A tryptophan sits amid the helices of this site, with a phenylalanine, isoleucines and charged side chains around it. The target is a RiboL-PSP-HEPN domain-containing protein from Mycolicibacterium fortuitum. All structures here are computed, and every change in binding is a model's prediction, not a measurement.

Target: MPKKQSIKLAVKQFLDDLNETDEFLKEIGMNQLSKSTTSRAYEWALIEVYRSFEKLMLNVLVAHLNENPQHFSTTTGTTFPRHMKTEVCQHLVTNGGYFDFKGREGLLKEVKRVVPAEHWLYKELKKQTYSESLSNLVALRNYAAHGSEQSKQAVKKALGHLKLGSAGSWAKVSGRFEKLTANLRALAEEIEKQARF

Starting minibinder: MSVKEIEELFEELLEIMKGRRGYSSEEGYYLAFGLAFKLFRAKSTMSPEDRKEYRKLLNKAFSNPEKFDEDFFELLQFVRKWIKKLVERR

The two are predicted to dock like this:
């Protein structure tokens, strides 16, 4: 693990993870799998994409906190020095736990702890362009991982569907998974474009 | 991904596959895809012959859900042999 977090490196890692996920799905012969196995492959892929996006966002926040802790110091009431070690920043962002943004609103709340509302990162993440994809990713991943009736109802509400099978049966329909990941790629690419470190 | 990380996942999956009544088909598939993905990411460390066998066994394991346990176990046996080669070369 590098000592200092780079946003450009974090974005590269995320895009590579998505590309590897796509290439892996191709390698296991998606067109020769049963419908049931195909659904399970897409459930795995939803969980992996969610994990990759969580990692991207954590690394982006850690990089900002490492570079300039001023806003975080204000929001927490504790003065923090510049250029804290990556491990320290990770601990501060996660409150010593794990990073779980719990949807678009939760992500925006976590981002505002680290950067002010006028910062380019917050403004970009707030754009309506990404709203549907972020909400759908969270709901689908929770259903894929847990299978509960509560998570199923959350997906039905997010997608606007009265009938729903598994998260994988939804995601395997041509175009759906691709659209979801395309919006995440676009967000990551814009983050890379605007990053100065 | 390190050989050590693959070894650890392999041992975990082997214990799950040996279990008679604790294996969940959904949990098993998720872990199997996870191992297969880690092997896919490590394929550059395999010889060309081992990569060819890996791909054959991987595709077989996921092609027929009725034989998944048997076919995935065959993939795990390949992984064990491959790990042994890497360790012995050191």
């Amino acid at each position: 693990m590098p000592k200092k977090q780079s946003i450009k490196l974090a974005v590269k890692q995320f895009l590579d993870d998505l590309n590897e996920t796509d290439e892996f799905l191709k390698e296991i012969g998606m067109n020769q799998l049963s419908k049931s196995t195909t659904s399970r492959a897409y459930e795995w892929a939803l969980i992996e994409v969610y994990r990759s996006f969580e990692k991207l966002m954590l690394n982006v926040l850690v990089a900002h906190l490492n570079e300039n802790p001023q806003h975080f110091s204000t929001t927490t009431g504790t003065t923090f020095p510049r250029h804290m070690k990556t491990e320290v920043c990770q601990h501060l962002v996660t409150n010593g736990g794990y990073f779980d943004f719990k949807g678009r609103e939760g992500l925006l709340k976590e981002v505002k702890r680290v950067v002010p509302a006028e910062h380019w990162l917050y403004k970009e993440l707030k754009k309506q362009t990404y709203s549907e994809s972020l909400s759908n990713l969270v709901a689908l991943r929770n259903y894929a991982a847990h299978g509960s009736e509560q998570s199923k109802q959350a997906v039905k509400k997010a997608l606007g569907h009265l009938k729903l099978g598994s998260a994988g049966s939804w995601a395997k329909v041509s175009g759906r998974f691709e659209k979801l990941t395309a919006n995440l790629r676009a967000l990551a690419e814009e983050i890379e474009k605007q990053a100065r470190f | 991904m390190s050989v050590k990380e693959i070894e650890e996942l392999f041992e975990e999956l082997l214990e799950i596959m040996k279990g008679r009544r604790g294996y969940s088909s959904e949990e098993g598939y998720y872990l199997a895809f996870g191992l297969a993905f880690k092997l896919f990411r490590a394929k550059s460390t395999m010889s060309p012959e081992d990569r060819k066998e890996y791909r054959k066994l991987l595709n077989k394991a996921f092609s027929n859900p009725e034989k998944f346990d048997e076919d995935f176990f065959e993939l795990l046996q390949f992984v064990r042999k491959w790990i042994k080669k890497l360790v012995e070369r050191r």

The binder's second helix lays Phe33, Phe37 and Phe40 across target Phe24 and, in part, Trp44. Mutations are always in the binder, and each design is compared with the baseline, the best one so far.

## Design 1

What effect does Y29K+G34D+N59L have on binding? Essentially none is predicted, so the baseline stays. Binder Asp34 gains a salt bridge to target Arg51, and Leu59 reaches target Ile28. However, Asp34 also nears target Glu48, and Lys29, replacing a tyrosine, puts positive charge beside target Arg40. Attraction and repulsion may cancel.

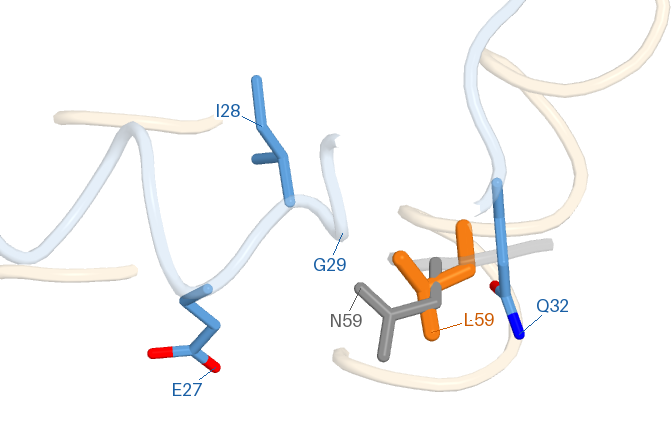
N59L near target Glu27 and Ile28, with the old side chain gray, the new one orange and target residues blue. Here and below, any dashes link polar atoms that lie close in one sampled model; some don't hold up in repeat predictions, and the text doesn't count them.

## Design 2

Does F33H+F37W+F62H help or harm? It harms predicted binding greatly, and no reliable complex emerges. In the baseline, binder Phe33 and Phe37 both lie against target Phe24 and Trp44, while Phe62 only grazes the target. Polar histidine and bulkier tryptophan may fit that oily surface poorly.

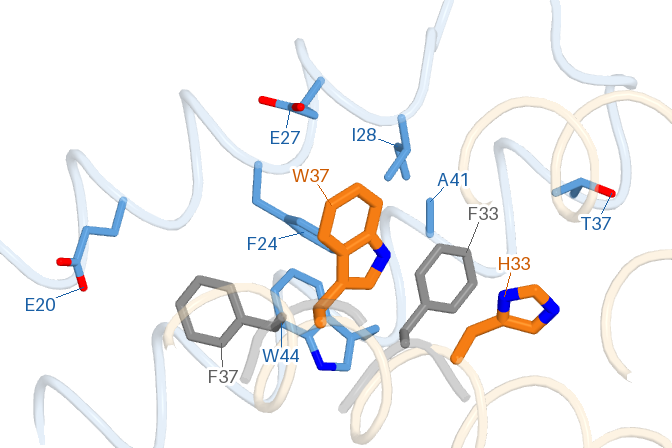
F37W and F33H overlaid on the baseline pose, near target Phe24 and Trp44.

## Design 3

Is binding lower or higher after A36E+F37R+N59S? Far lower, the model predicts, and it cannot place the binder with confidence. Binder Ala36 and Phe37 normally cover target Phe24, whereas Asn59 is peripheral. Burying charges against an aromatic ring is probably costly.

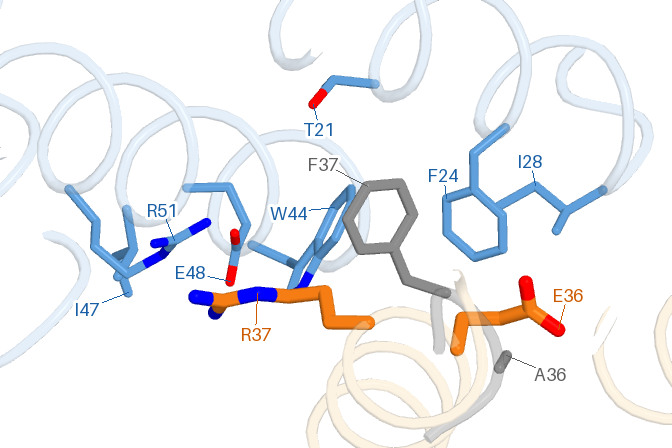
F37R and A36E overlaid on the baseline pose, near target Phe24 and Trp44.

## Design 4

Is A36F+R55G worth making? Probably not: predicted binding falls sharply, with no dependable pose. Phenylalanine may not fit where binder Ala36 meets target Phe24. Glycine also removes binder Arg55's salt bridge to target Glu27 and may weaken the third helix.

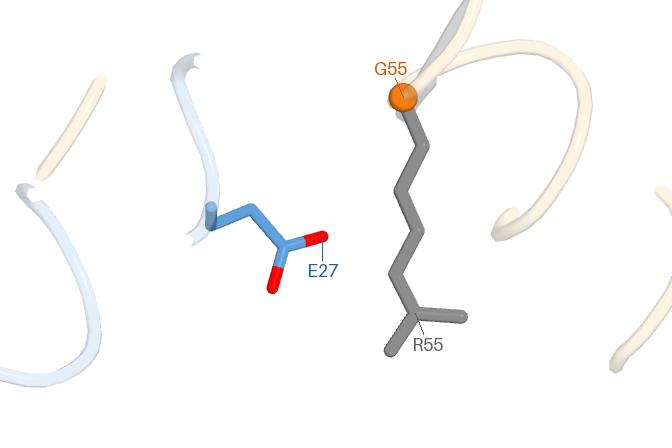
R55G overlaid on the baseline pose, beside target Glu27.

## Design 5

Does E27Y+N59F tighten or loosen the modelled complex? It tightens it, and this becomes the baseline. Binder Asn59 only brushed target Glu27, but Phe59 rests against both it and target Asn31. That added surface is a plausible cause, since binder position 27 makes no lasting contact before or after, though neither mutation is tried alone.

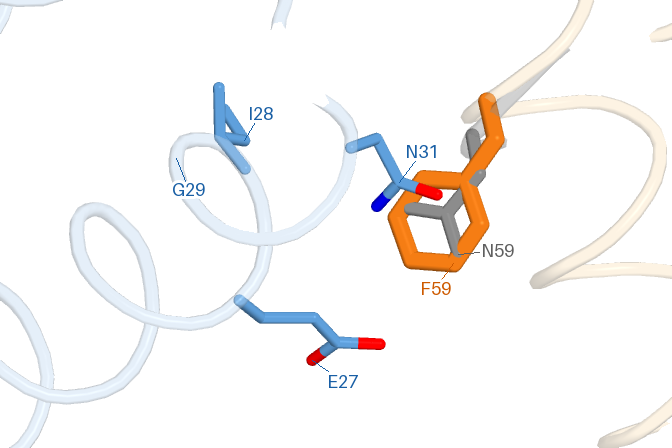
N59F beside target Glu27 and Asn31.

## Design 6

How does Y30L+G34E+L58M affect binding? Predicted binding improves, and all three carry forward. Binder Leu30 keeps the tyrosine's contacts with target Trp44 and Ile47 and adds Glu43. Binder Glu34 pairs with target Arg51, and Met58 newly reaches target Glu27 and Ile28, although Phe62 leaves target Thr37. Design 1 bridged to Arg51 without a net gain, so that bridge may not suffice.

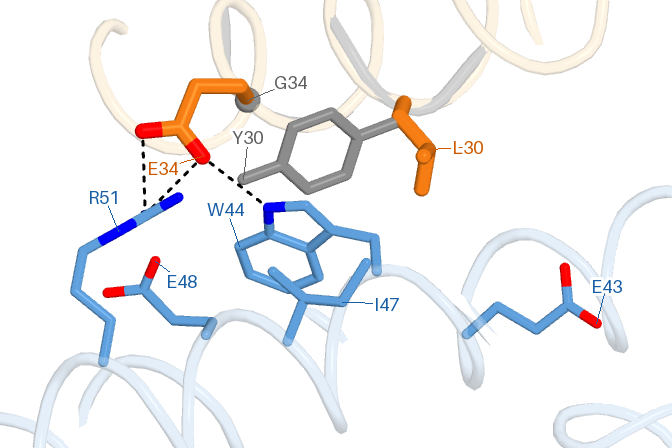
Y30L and G34E near target Trp44, Ile47 and Arg51.

## Design 7

Does L30Y+F40A+K43A help or harm? It does great harm in the prediction. Binder Phe40 spanned target Glu23, Phe24 and Glu27, whereas alanine scarcely reaches Phe24. Binder Lys43's salt bridge to target Glu27 disappears, and Tyr30 loses target Glu43. Contacts gained elsewhere apparently cannot make up for these losses.

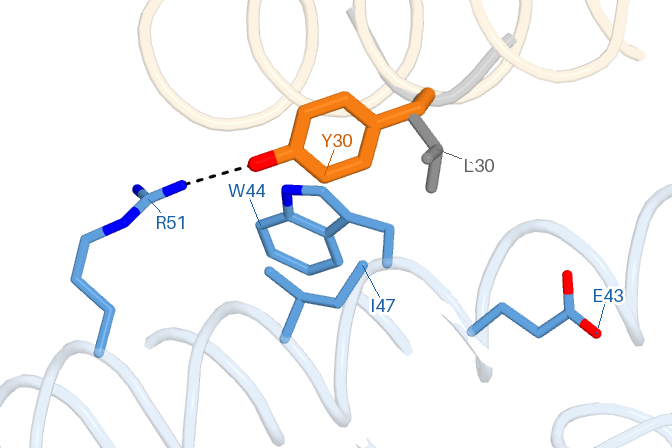
L30Y near target Glu43, Trp44 and Ile47.

## Design 8

Is binding lower or higher after S24T+F33L+R41Y? It is predicted to be much lower, with no trustworthy pose. In the baseline, binder Ser24 forms a backbone hydrogen bond with target Arg40, Phe33 nestles between target Phe24 and Trp44, and Arg41 pairs with target Glu20. Losing both a ring and a charge pair could explain the drop.

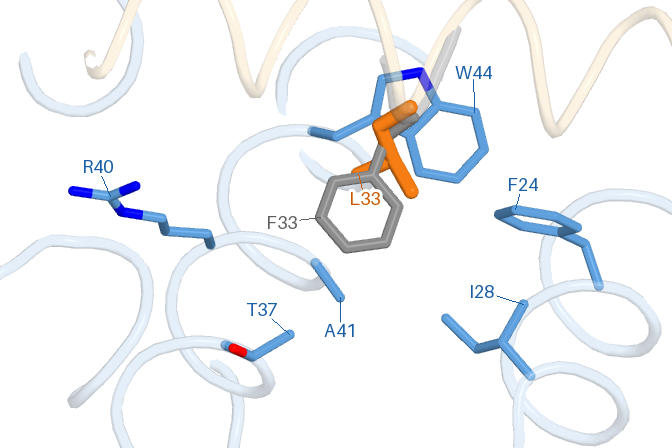
F33L overlaid on the baseline pose, among target Phe24, Arg40 and Trp44.

## Design 9

Is L30H+A36L worth making? Probably not, as a large loss is expected. Binder His30 hydrogen-bonds to target Glu43 but gives up the leucine's contact with target Trp44. Binder Leu36 still touches target Phe24, yet may crowd a space that suits alanine.

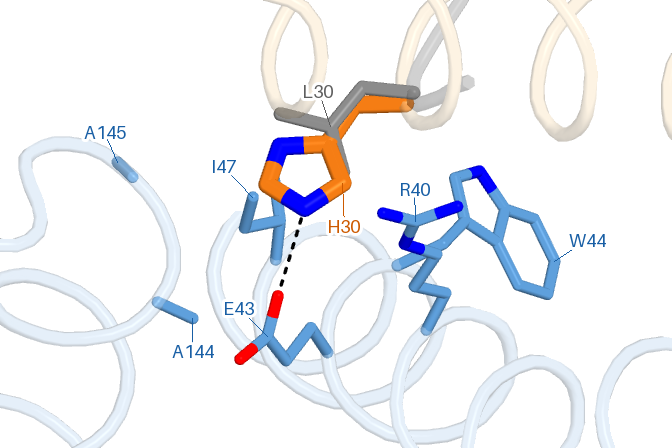
L30H near target Glu43, Trp44 and Ile47.

## Design 10

Does F33L+A36L+F40A tighten or loosen the modelled complex? It loosens it severely, leaving the pose uncertain. All three binder positions touch target Phe24 in the baseline. Removing two rings while enlarging the alanine between them probably spoils the fit around it.

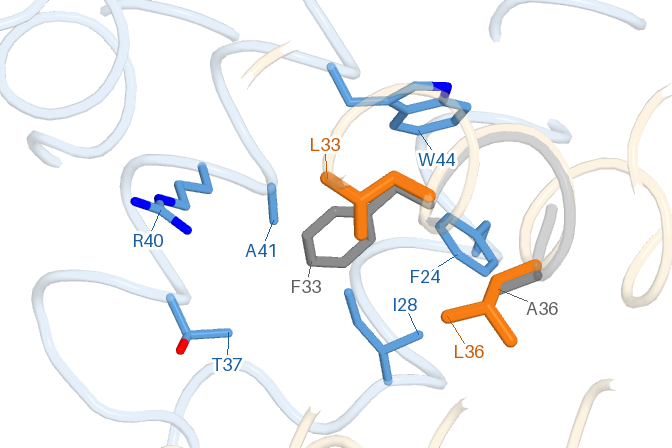
F33L and A36L overlaid on the baseline pose, near target Phe24 and Ile28.

## Design 11

What does Y29L+L30Y+F68L do to binding? Predicted binding suffers. Binder Leu29 still lies against target Arg40, and position 68 stays out of contact. Binder Tyr30 trades target Glu43 for a hydrogen bond to target Arg51. Elsewhere, binder Arg55 loses its bridge to target Glu27 and Met58 leaves target Ile28, which may outweigh the new contacts.

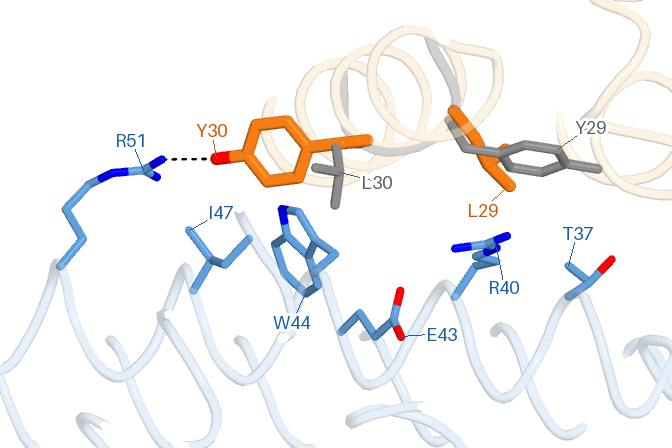
L30Y and Y29L near target Arg40, Trp44 and Arg51.

## Design 12

Does G19S+F33L help or harm? It harms predicted binding. Binder position 19, in a loop, has no steady contact either way. Binder Leu33 keeps target Arg40 and Trp44 but loses the ring's reach to Phe24, Ile28 and Ala41. Leucine seems unable to fill this hollow, and the steeper falls in designs 8 and 10 suggest their other mutations add damage.

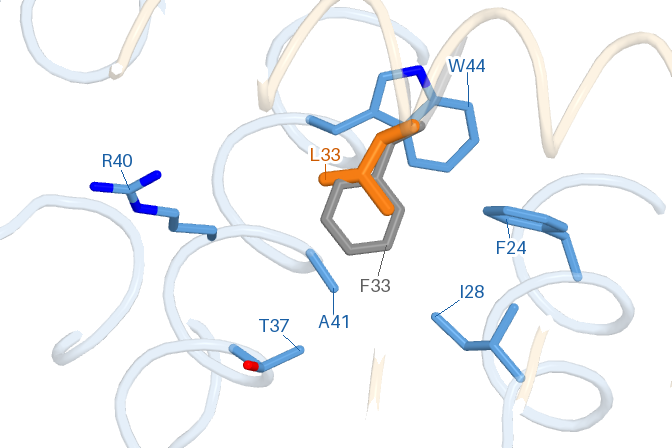
F33L among target Phe24, Ile28 and Trp44.

## Design 13

Is binding lower or higher after F33K+F37W+K43L? Much lower by prediction, and the model finds no convincing placement. Binder Lys33 would bring charge into the hollow beside target Arg40, Trp37 needs more room than phenylalanine near target Trp44, and Leu43 cannot pair with target Glu27. Any of these could contribute.

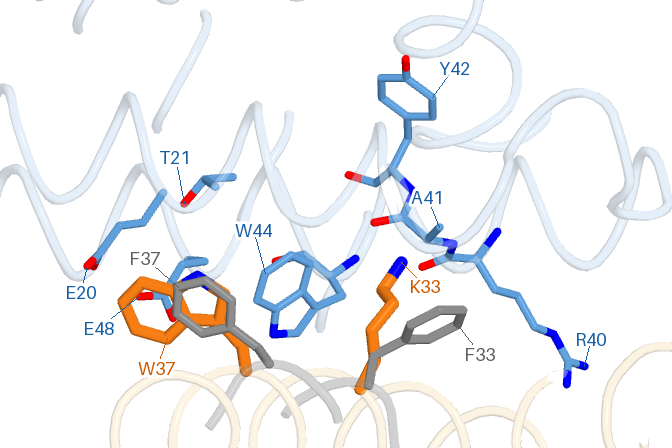
F33K and F37W overlaid on the baseline pose, near target Arg40 and Trp44.

## Design 14

Is S24D+F40L worth making? Probably not; binding is predicted to drop steeply. Binder Asp24 loses serine's backbone hydrogen bond and hardly touches target Arg40, despite their opposite charges. Binder Leu40 keeps target Phe24 but not Glu23 or Glu27. Together with designs 7 and 10, this suggests position 40 needs the ring's breadth.

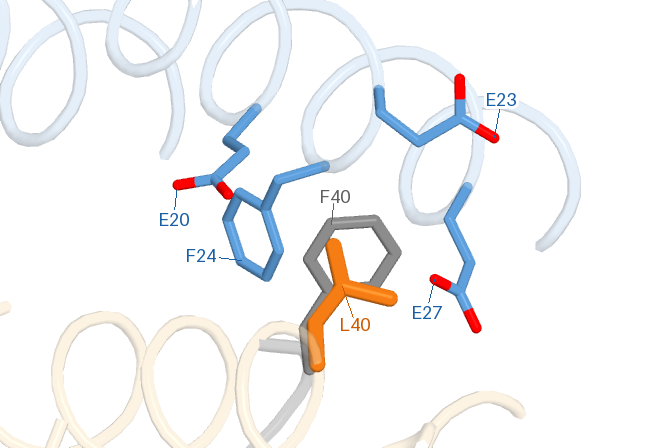
F40L near target Glu23, Phe24 and Glu27.

## Design 15

Does S24Q+F33S tighten or loosen the modelled complex? It loosens it, and the binder shifts. Binder Gln24 loses the backbone hydrogen bond to target Arg40. Binder Ser33 retains only target Trp44 from the ring's contacts and hydrogen-bonds to target Arg51. New polar contacts seem a poor substitute for a filled hollow.

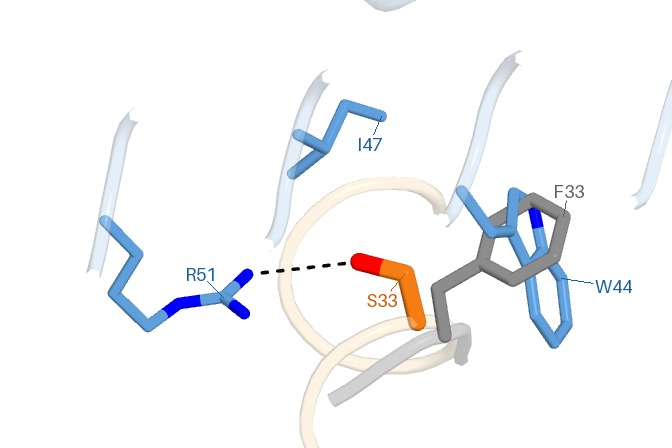
F33S near target Trp44 and Arg51, with the old binder overlaid on the new pose.

## Design 16

What effect does E7R+G28K+K56R have? Predicted binding improves, making this the baseline. None of these binder positions steadily touches the target, so direct contacts do not explain the gain. Elsewhere, binder Ser25 hydrogen-bonds to target Arg40, Phe62 regains target Thr37, and Glu26 no longer sits close to target Glu43. Added positive charge may also suit this acidic site.

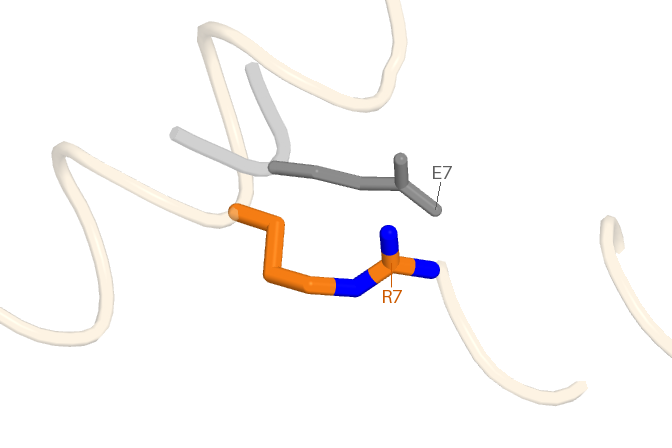
E7R, with no target residue close enough to draw.

## Design 17

Does Y29L+L31D+F62L help or harm? It harms predicted binding, so the baseline stands. Binder Leu29 keeps target Arg40, while Leu62 swaps target Thr37 for Leu33. Binder Ser25 loses its hydrogen bond, and Leu30 leaves target Ile47. Binder Asp31 makes no lasting target contact, but aspartate could unsettle the helix carrying the interface.

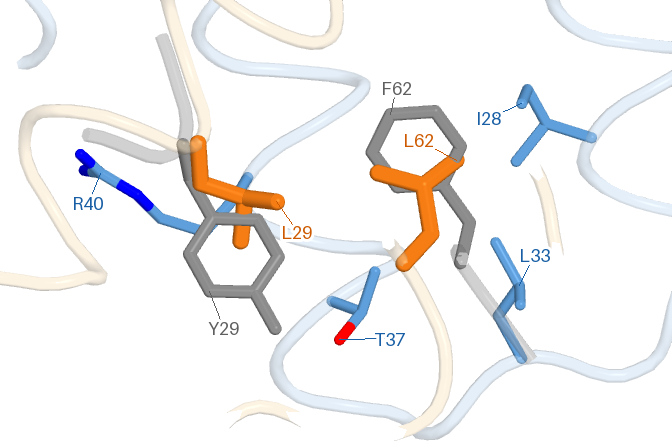
F62L and Y29L near target Leu33, Thr37 and Arg40.

## What the predictions favor

Design 16 is the best overall, with a confidently modelled interface and much stronger predicted binding than the start. It carries E7R+E27Y+G28K+Y30L+G34E+K56R+L58M+N59F.

Final binder: MSVKEIRELFEELLEIMKGRRGYSSEYKYLLAFELAFKLFRAKSTMSPEDRKEYRRLMFKAFSNPEKFDEDFFELLQFVRKWIKKLVERR

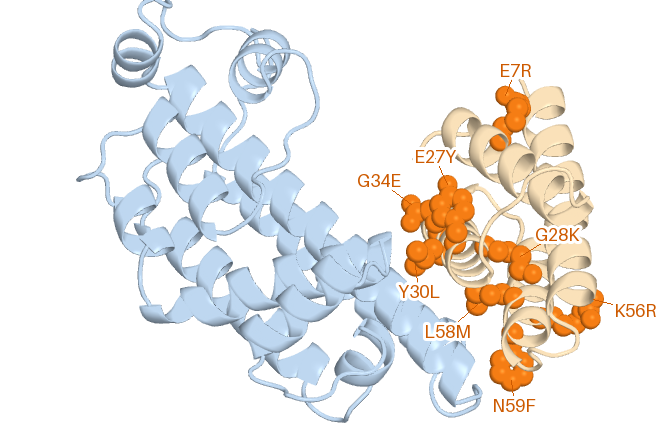
The final complex, with the target pale blue, the binder pale orange and side chains that differ from the start as orange spheres.

The predictions favor a hydrophobic face on the binder's second helix, covering target Phe24 and Trp44: phenylalanine at 33, 37 and 40, a small alanine at 36, and leucine at 30. Around it they favor complementary charges, with binder Glu34 facing target Arg51, Arg41 facing target Glu20, and Lys43 and Arg55 facing target Glu27. At the edge, binder Tyr29 rests on target Arg40, while the large nonpolar Met58, Phe59 and Phe62 extend coverage to target Ile28, Gln32 and Thr37.

Because mutations always come in groups, these individual preferences remain inferences. The patterns to avoid are replacing the central phenylalanines, enlarging binder position 36, putting charge into the hydrophobic face, and stripping away the salt bridges around it.